Minibinder replacements against a polyhydroxyalkanoic acid system protein

The site on this polyhydroxyalkanoic acid system protein from Gemmatimonadota posed a mixed chemical problem. A strand edge offered backbone hydrogen bonds, while the neighboring helix placed charged side chains beside nonpolar methionines.

Target sequence: MLIQEVVTDLEPREVVRRAKEFFTTNLSNQAAFVEEEGEGHVKFEIEAGEVLIGTSVRDGRTVVRASTSRLHGELSRFMMTIAPAAEEVRQSLPGPGTSGAG

Starting sequence of the 67-residue minibinder: SSEIVRRFREEGERAKSLEGAVRIYDKFQPLFKREMEENPSEEDEQEFMRVVSQIYSRFAVFRIIIA

Computed backbone of the complex, before any changes:
């Protein structure tokens, strides 16, 4: 089983929010349904498999560990949307406008 | 011995930013996915993911763990 891991400056809730947006809008040929979620984890059910995303906080940064039975490439693509090179992306993105209250 | 993986690695080595790496990934991932649908190979899929890890780890704290 492949586990993909990335360290991000995003909070666990924001990771989950972005995962929901990504997997419900970027899987053009597959429906993805949130089967279970919490403030730092989410499970998607897909046609013949699943995507599992979990978070933990270590030293003030979020460690995201994720796995999937079928969508390895798509999961990697998601992981790159939250990666630490996002320091430049985070600096260039309008963070407070549409991310909700926090 | 996937030609798509070889080309992906070659172009990925020239990436100069995360955005560039992602652009290269977006070029090759659909091609590789089609290849795996036609000619499934666990060895080639692991190698593709190894290349993904090699390229992305240059720009991000990213790794792939085989359990």
């Amino acid at each position: 089983m492949l586990i993909q891991e990335v360290v991000t400056d995003l909070e666990p809730r924001e990771v989950v929010r972005r995962a929901k947006e990504f997997f419900t809008t970027n899987l053009s040929n597959q429906a993805a349904f949130v089967e279970e979620e919490g403030e730092g984890h989410v499970k998607f059910e897909i046609e013949a498999g699943e995507v599992l995303i979990g978070t933990s906080v270590r030293d003030g940064r979020t460690v995201v560990r994720a796995s999937t039975s079928r969508l390895h490439g798509e999961l990697s693509r998601f992981m790159m949307t939250i990666a630490p090179a996002a320091e430049e992306v985070r600096q260039s993105l309008p963070g407070p406008g549409t991310s909700g209250a926090g | 011995s996937s030609e798509i993986v070889r080309r992906f690695r070659e172009e990925g080595e020239r990436a100069k930013s995360l955005e560039g790496a992602v652009r290269i990934y977006d070029k090759f991932q659909p091609l590789f996915k089609r290849e795996m649908e036609e000619n499934p190979s666990e060895e080639d899929e692991q190698e593709f993911m190894r290349v993904v890890s090699q390229i992305y780890s240059r720009f991000a704290v990213f790794r792939i763990i085989i359990a």

The binder's C-terminal strand and the loop before it paired with the target strand from M1 to V7, and its second and third helices met the target helix from H72 to M80. All structures, gains, losses and neutral effects described here were estimated by computation, not measured. Each variant was made from the best design so far and compared with it, and replacements always refer to the binder.

1. I65T+A67Q, in the binder's strand, was predicted to boost binding greatly and was carried forward. Positions 65 and 67 kept their backbone hydrogen bonds to target I3 and M1, respectively, and the longer glutamine added packing against I3. Binder F62 lost contact with target Q4. The new packing or threonine's suitability for an exposed strand may have helped, but neither replacement was tested alone.

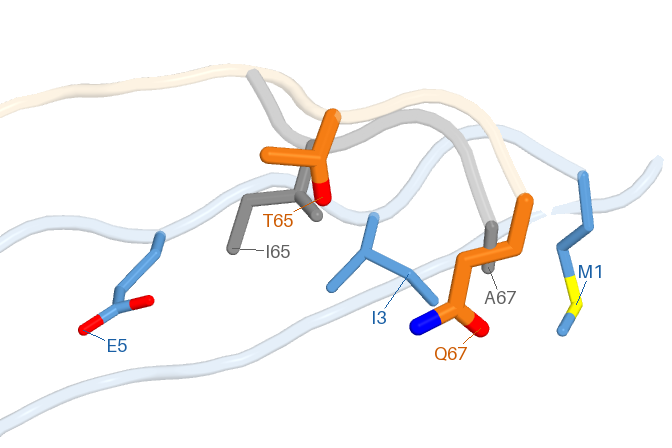
I65T+A67Q beside target M1, I3 and E5, with old side chains in gray, new ones in orange and target residues in blue. Dashes in these pictures mark polar contacts in a single prediction; the text counts only contacts that most of the models share.

2. E45R, in the third helix, was computed to be strongly unfavorable. Glutamate had rested against target H72, whereas arginine found no lasting partner, and binder Y56 lost contact with target S76. The reversed charge or longer side chain may have mattered more than the missing H72 contact itself.

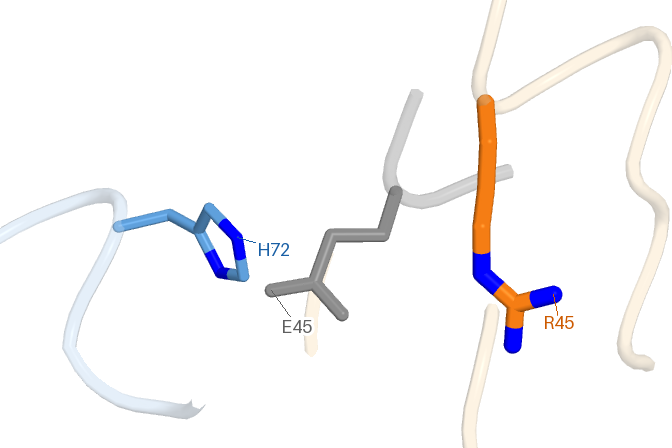
E45R beside target H72.

3. F62V, in the binder's strand, was predicted to be severely damaging. Phenylalanine had bridged V6 on the target strand and M79 and M80 on the target helix. With valine, the binder could not be placed reliably, suggesting that a small side chain could not fill this nonpolar space.

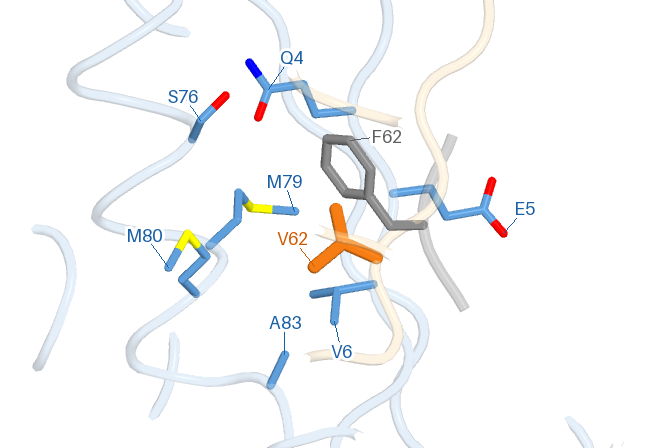
F62V among target residues including V6, M79 and M80.

4. M49F, in the third helix, was predicted to be advantageous and was retained. Phenylalanine contacted target L2, H72 and G73, just as methionine had, so the rigid ring perhaps filled the same space better. Elsewhere, binder Y25 gained contact with target S76 and binder Q29 with target G73, while binder Y56 and R63 lost packing against target S76 and E5, respectively.

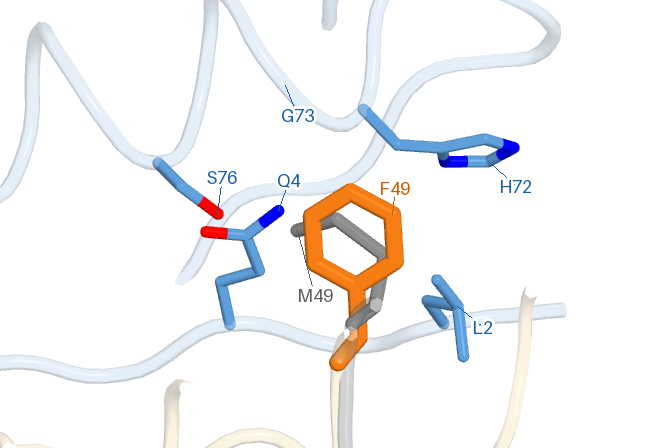
M49F with target L2, Q4, H72, G73 and S76.

5. A60I+I64V, in the loop and the strand that follows it, was predicted to diminish binding. Isoleucine at 60 settled against target A83, which alanine had only grazed, and valine at 64 still reached target L2 and Q4. The contacts showed no clear cause. Crowding in the loop or looser packing by valine was possible, but the two effects could not be separated.

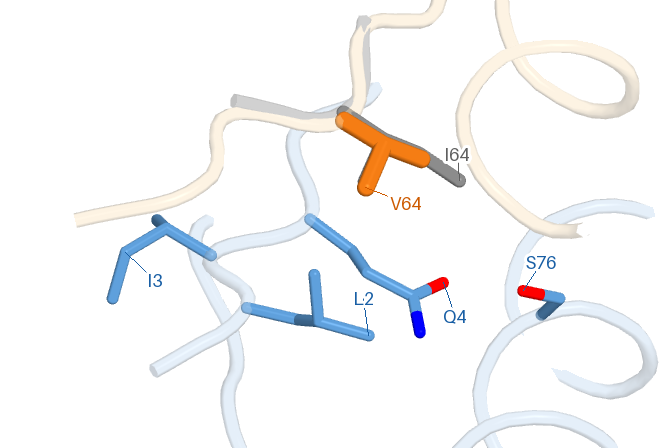
I64V with target L2, I3, Q4 and S76.

6. S17K+R58F, in the loop before the second helix and in the third helix, was computed to be unfavorable. Position 17 had no stable target contact with either side chain, while phenylalanine at 58 gained one with target R90 that arginine had lacked. That added contact did not explain the decline, which could have come from either replacement.

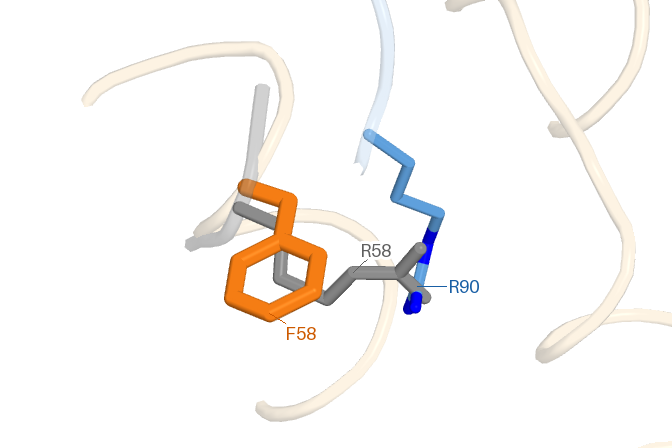
R58F beside target R90.

7. V61E, in the loop before the strand, was predicted to be tolerated, with no clear gain, and was not kept. Glutamate preserved the backbone hydrogen bond and packing with target V7 and added a salt bridge to target R61. Binder R63 also regained packing against target E5. The cost of drawing charged groups out of water may have offset their attraction.

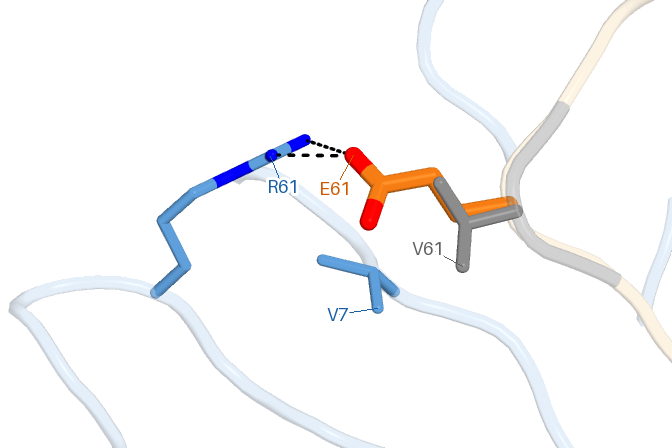
V61E with target V7 and R61, the old binder superimposed on the new pose.

8. E19M, in the second helix, was computed to be neutral and was set aside. Glutamate had made no persistent contact, whereas methionine reached target E88 and V89, and binder L18 and V22 also met V89. These contacts lay outside the main site and apparently contributed little.

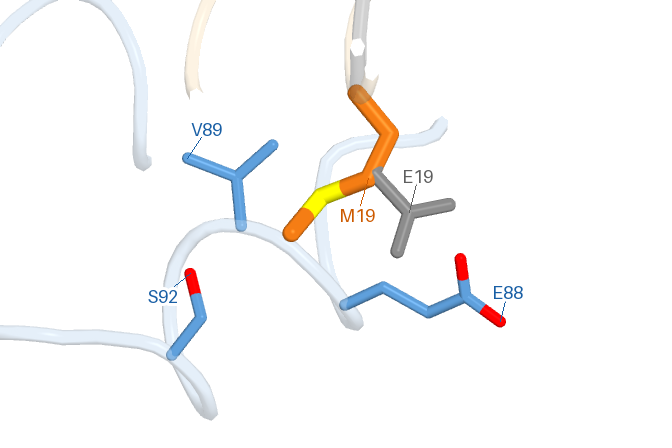
E19M with target E88, V89 and S92, the old binder superimposed on the new pose.

9. E19K, at the same helical position, was predicted to leave binding essentially unchanged, so E19 stayed. Neither side chain engaged the target consistently, which probably explained why reversing the charge mattered so little.

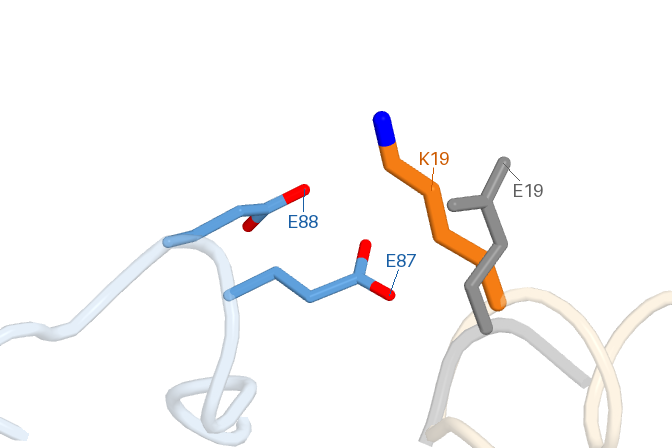
E19K with target E87 and E88.

10. V61H, in the loop before the strand, was computed to be neutral and was not adopted. Like valine, histidine lay against target V7 and kept the backbone hydrogen bond to it, an interaction that needs no particular side chain.

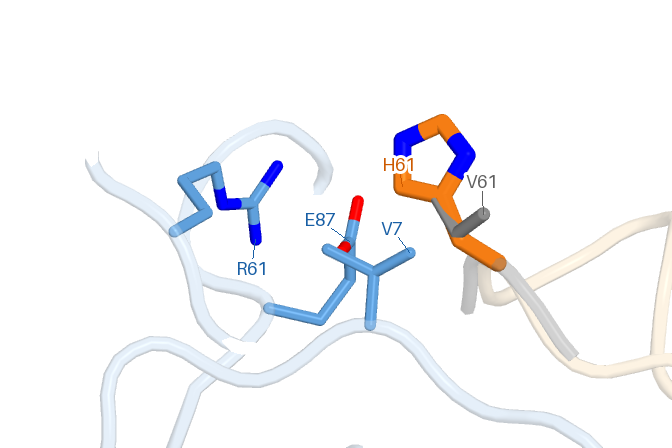
V61H with target V7, R61 and E87.

11. E45T, in the third helix, was predicted to be tolerated without benefit and was not retained. In the best design so far, glutamate only brushed target H72, and threonine made no stable contact. The acid thus seemed dispensable here, pointing to arginine itself as the problem in variant 2, although that comparison preceded M49F.

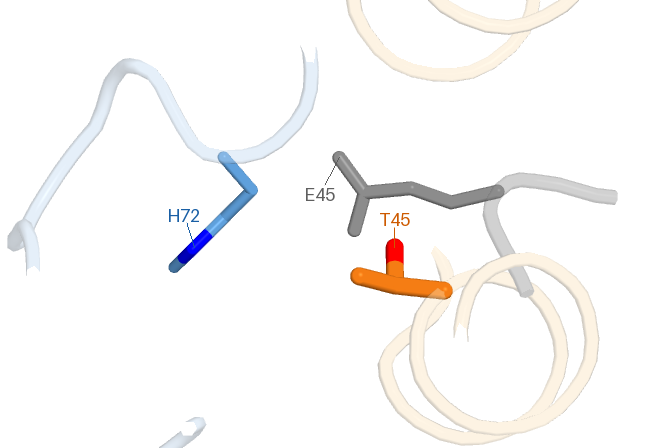
E45T beside target H72.

12. Y56I, in the third helix, was computed to be favorable and joined the best design so far. Both side chains packed against target M80, and the only other difference was that binder Y25 lost contact with target S76. A compact aliphatic group may have fitted the methionine better than a phenol ring, though the contacts alone did not establish this.

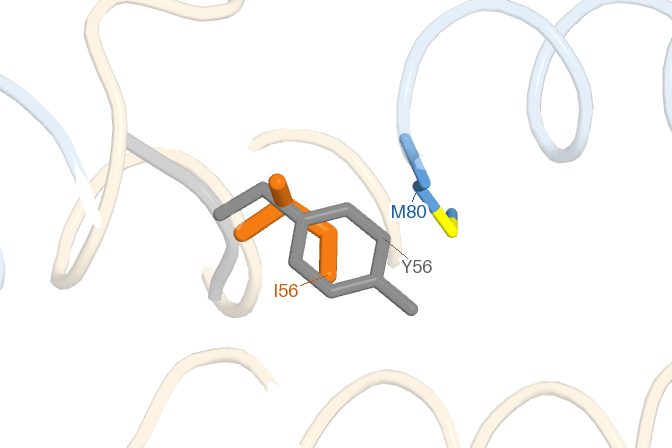
Y56I beside target M80.

13. Y25I, in the second helix, was predicted to diminish binding sharply. Tyrosine had hydrogen-bonded to the backbone of target G73 and lain across G73, R77 and M80. No dependable arrangement of the complex emerged with isoleucine, plausibly because it offered neither the hydroxyl nor the ring's reach.

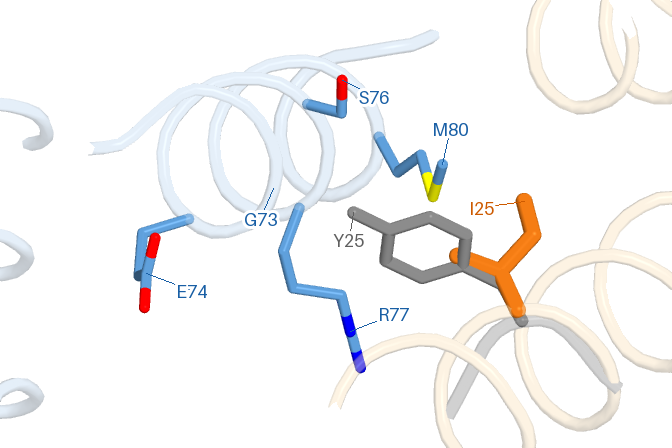
Y25I overlaid on the earlier design's pose, with target residues including G73, R77 and M80.

14. V22F+Y25R, both in the second helix, was computed to be highly unfavorable. Valine had contacted target R77 and M80 beside the tyrosine, and the variant's position on the target became uncertain. Phenylalanine may have crowded this patch, while arginine removed the phenol and may have repelled target R77. Their separate contributions remained unknown.

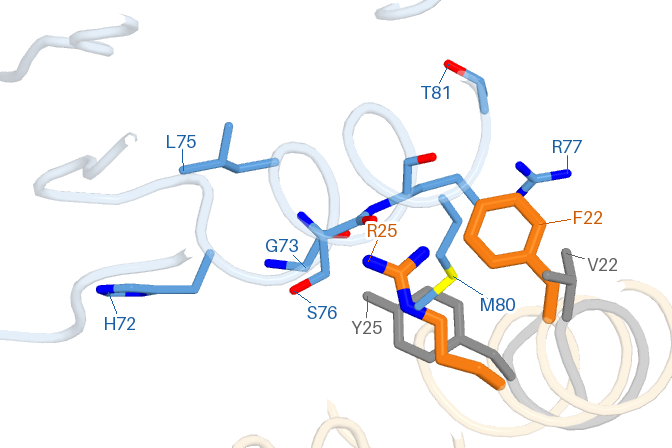
V22F+Y25R overlaid on the earlier design's pose, with target residues including G73, S76, R77 and M80.

15. V61W, in the loop before the strand, was predicted to have little effect on binding and was not carried forward. The binder shifted on the target, yet tryptophan maintained valine's packing and backbone hydrogen bond with target V7. Together with glutamate and histidine, it suggested that this position worked mainly through its backbone.

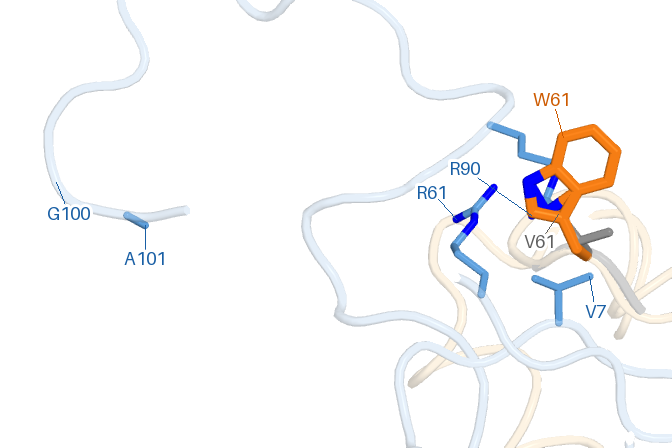
V61W with target residues including V7, R61 and R90.

16. Q29H, in the second helix, was computed to be neither favorable nor unfavorable, and Q29 remained. Both residues rested against target G73, so either polar side chain appeared able to cover the glycine.

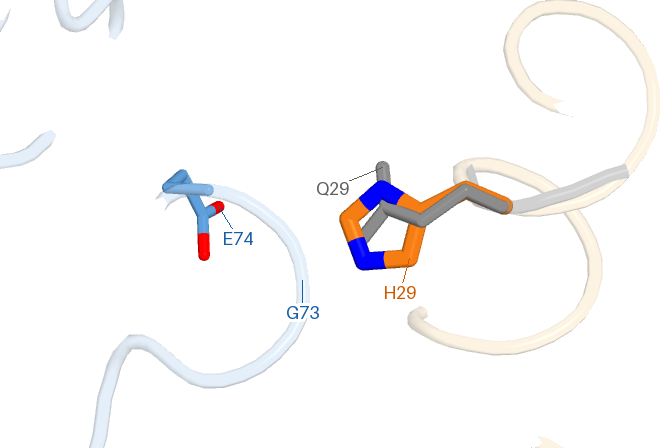
Q29H with target G73 and E74.

17. V22R+S57H, in the second and third helices, was predicted to be damaging. Arginine kept the contact with target M80 but traded valine's packing against target R77 for a close approach of like charges. Position 57 had no regular partner before or after, and binder F59 gained a backbone hydrogen bond to target A86. Repulsion was a plausible cause, although S57H could not be excluded.

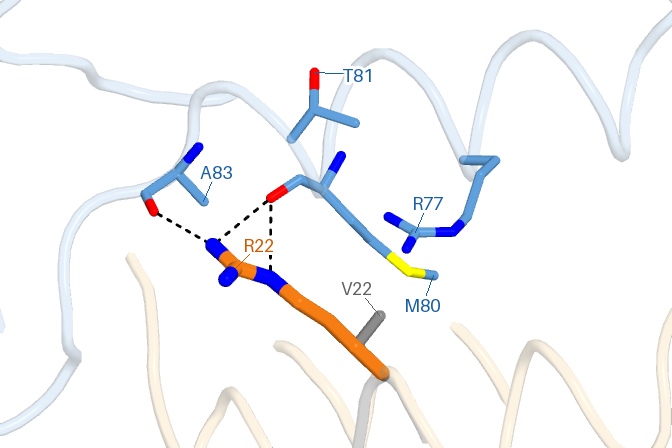
V22R with target R77, M80, T81 and A83, the old binder superimposed on the new pose.

The best design overall was variant 12, carrying M49F+Y56I+I65T+A67Q. It was computed to be far more favorable than the start, and its interface was modelled with confidence.

Final sequence: SSEIVRRFREEGERAKSLEGAVRIYDKFQPLFKREMEENPSEEDEQEFFRVVSQIISRFAVFRITIQ

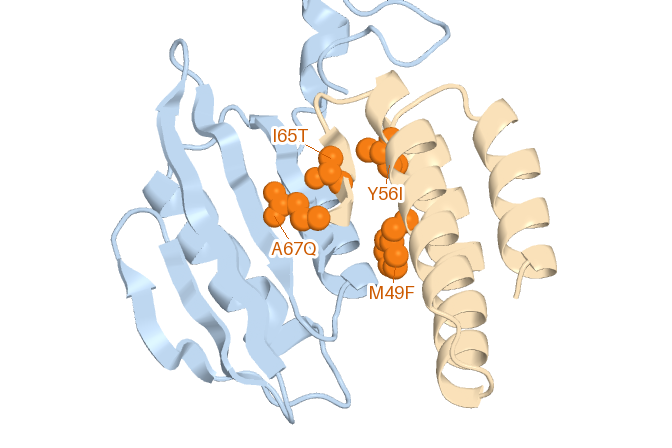
The whole final complex, with the target in pale blue, the binder in pale orange and side chains that differ from the start as orange spheres.

The predictions favored a binder that paired with the target's strand edge while covering the adjacent helix. Binder positions 61, 63, 65 and 67 supplied backbone hydrogen bonds to target V7, E5, I3 and M1, with T65 and Q67 favored as a pair and binder I64 and I66 covering target L2. The preferred aromatic side chains were binder F62 against target V6 and M79, binder F49 against target L2, H72 and G73, and binder Y25, hydrogen-bonded to target G73. Compact nonpolar residues at binder 22 and 56 suited target M80, while binder D26, K33 and R63, which were never varied, formed salt bridges with target R77, E74 and E5.

Binder positions 19, 29 and 61 accepted the replacements tried, but extra peripheral contacts brought no predicted gain. The predictions argued against smaller aliphatic residues at binder 25 or 62 and arginine at 45. Less certainly, because the evidence came from paired replacements, they also disfavored bulk or positive charge facing target R77, as well as A60I+I64V and S17K+R58F.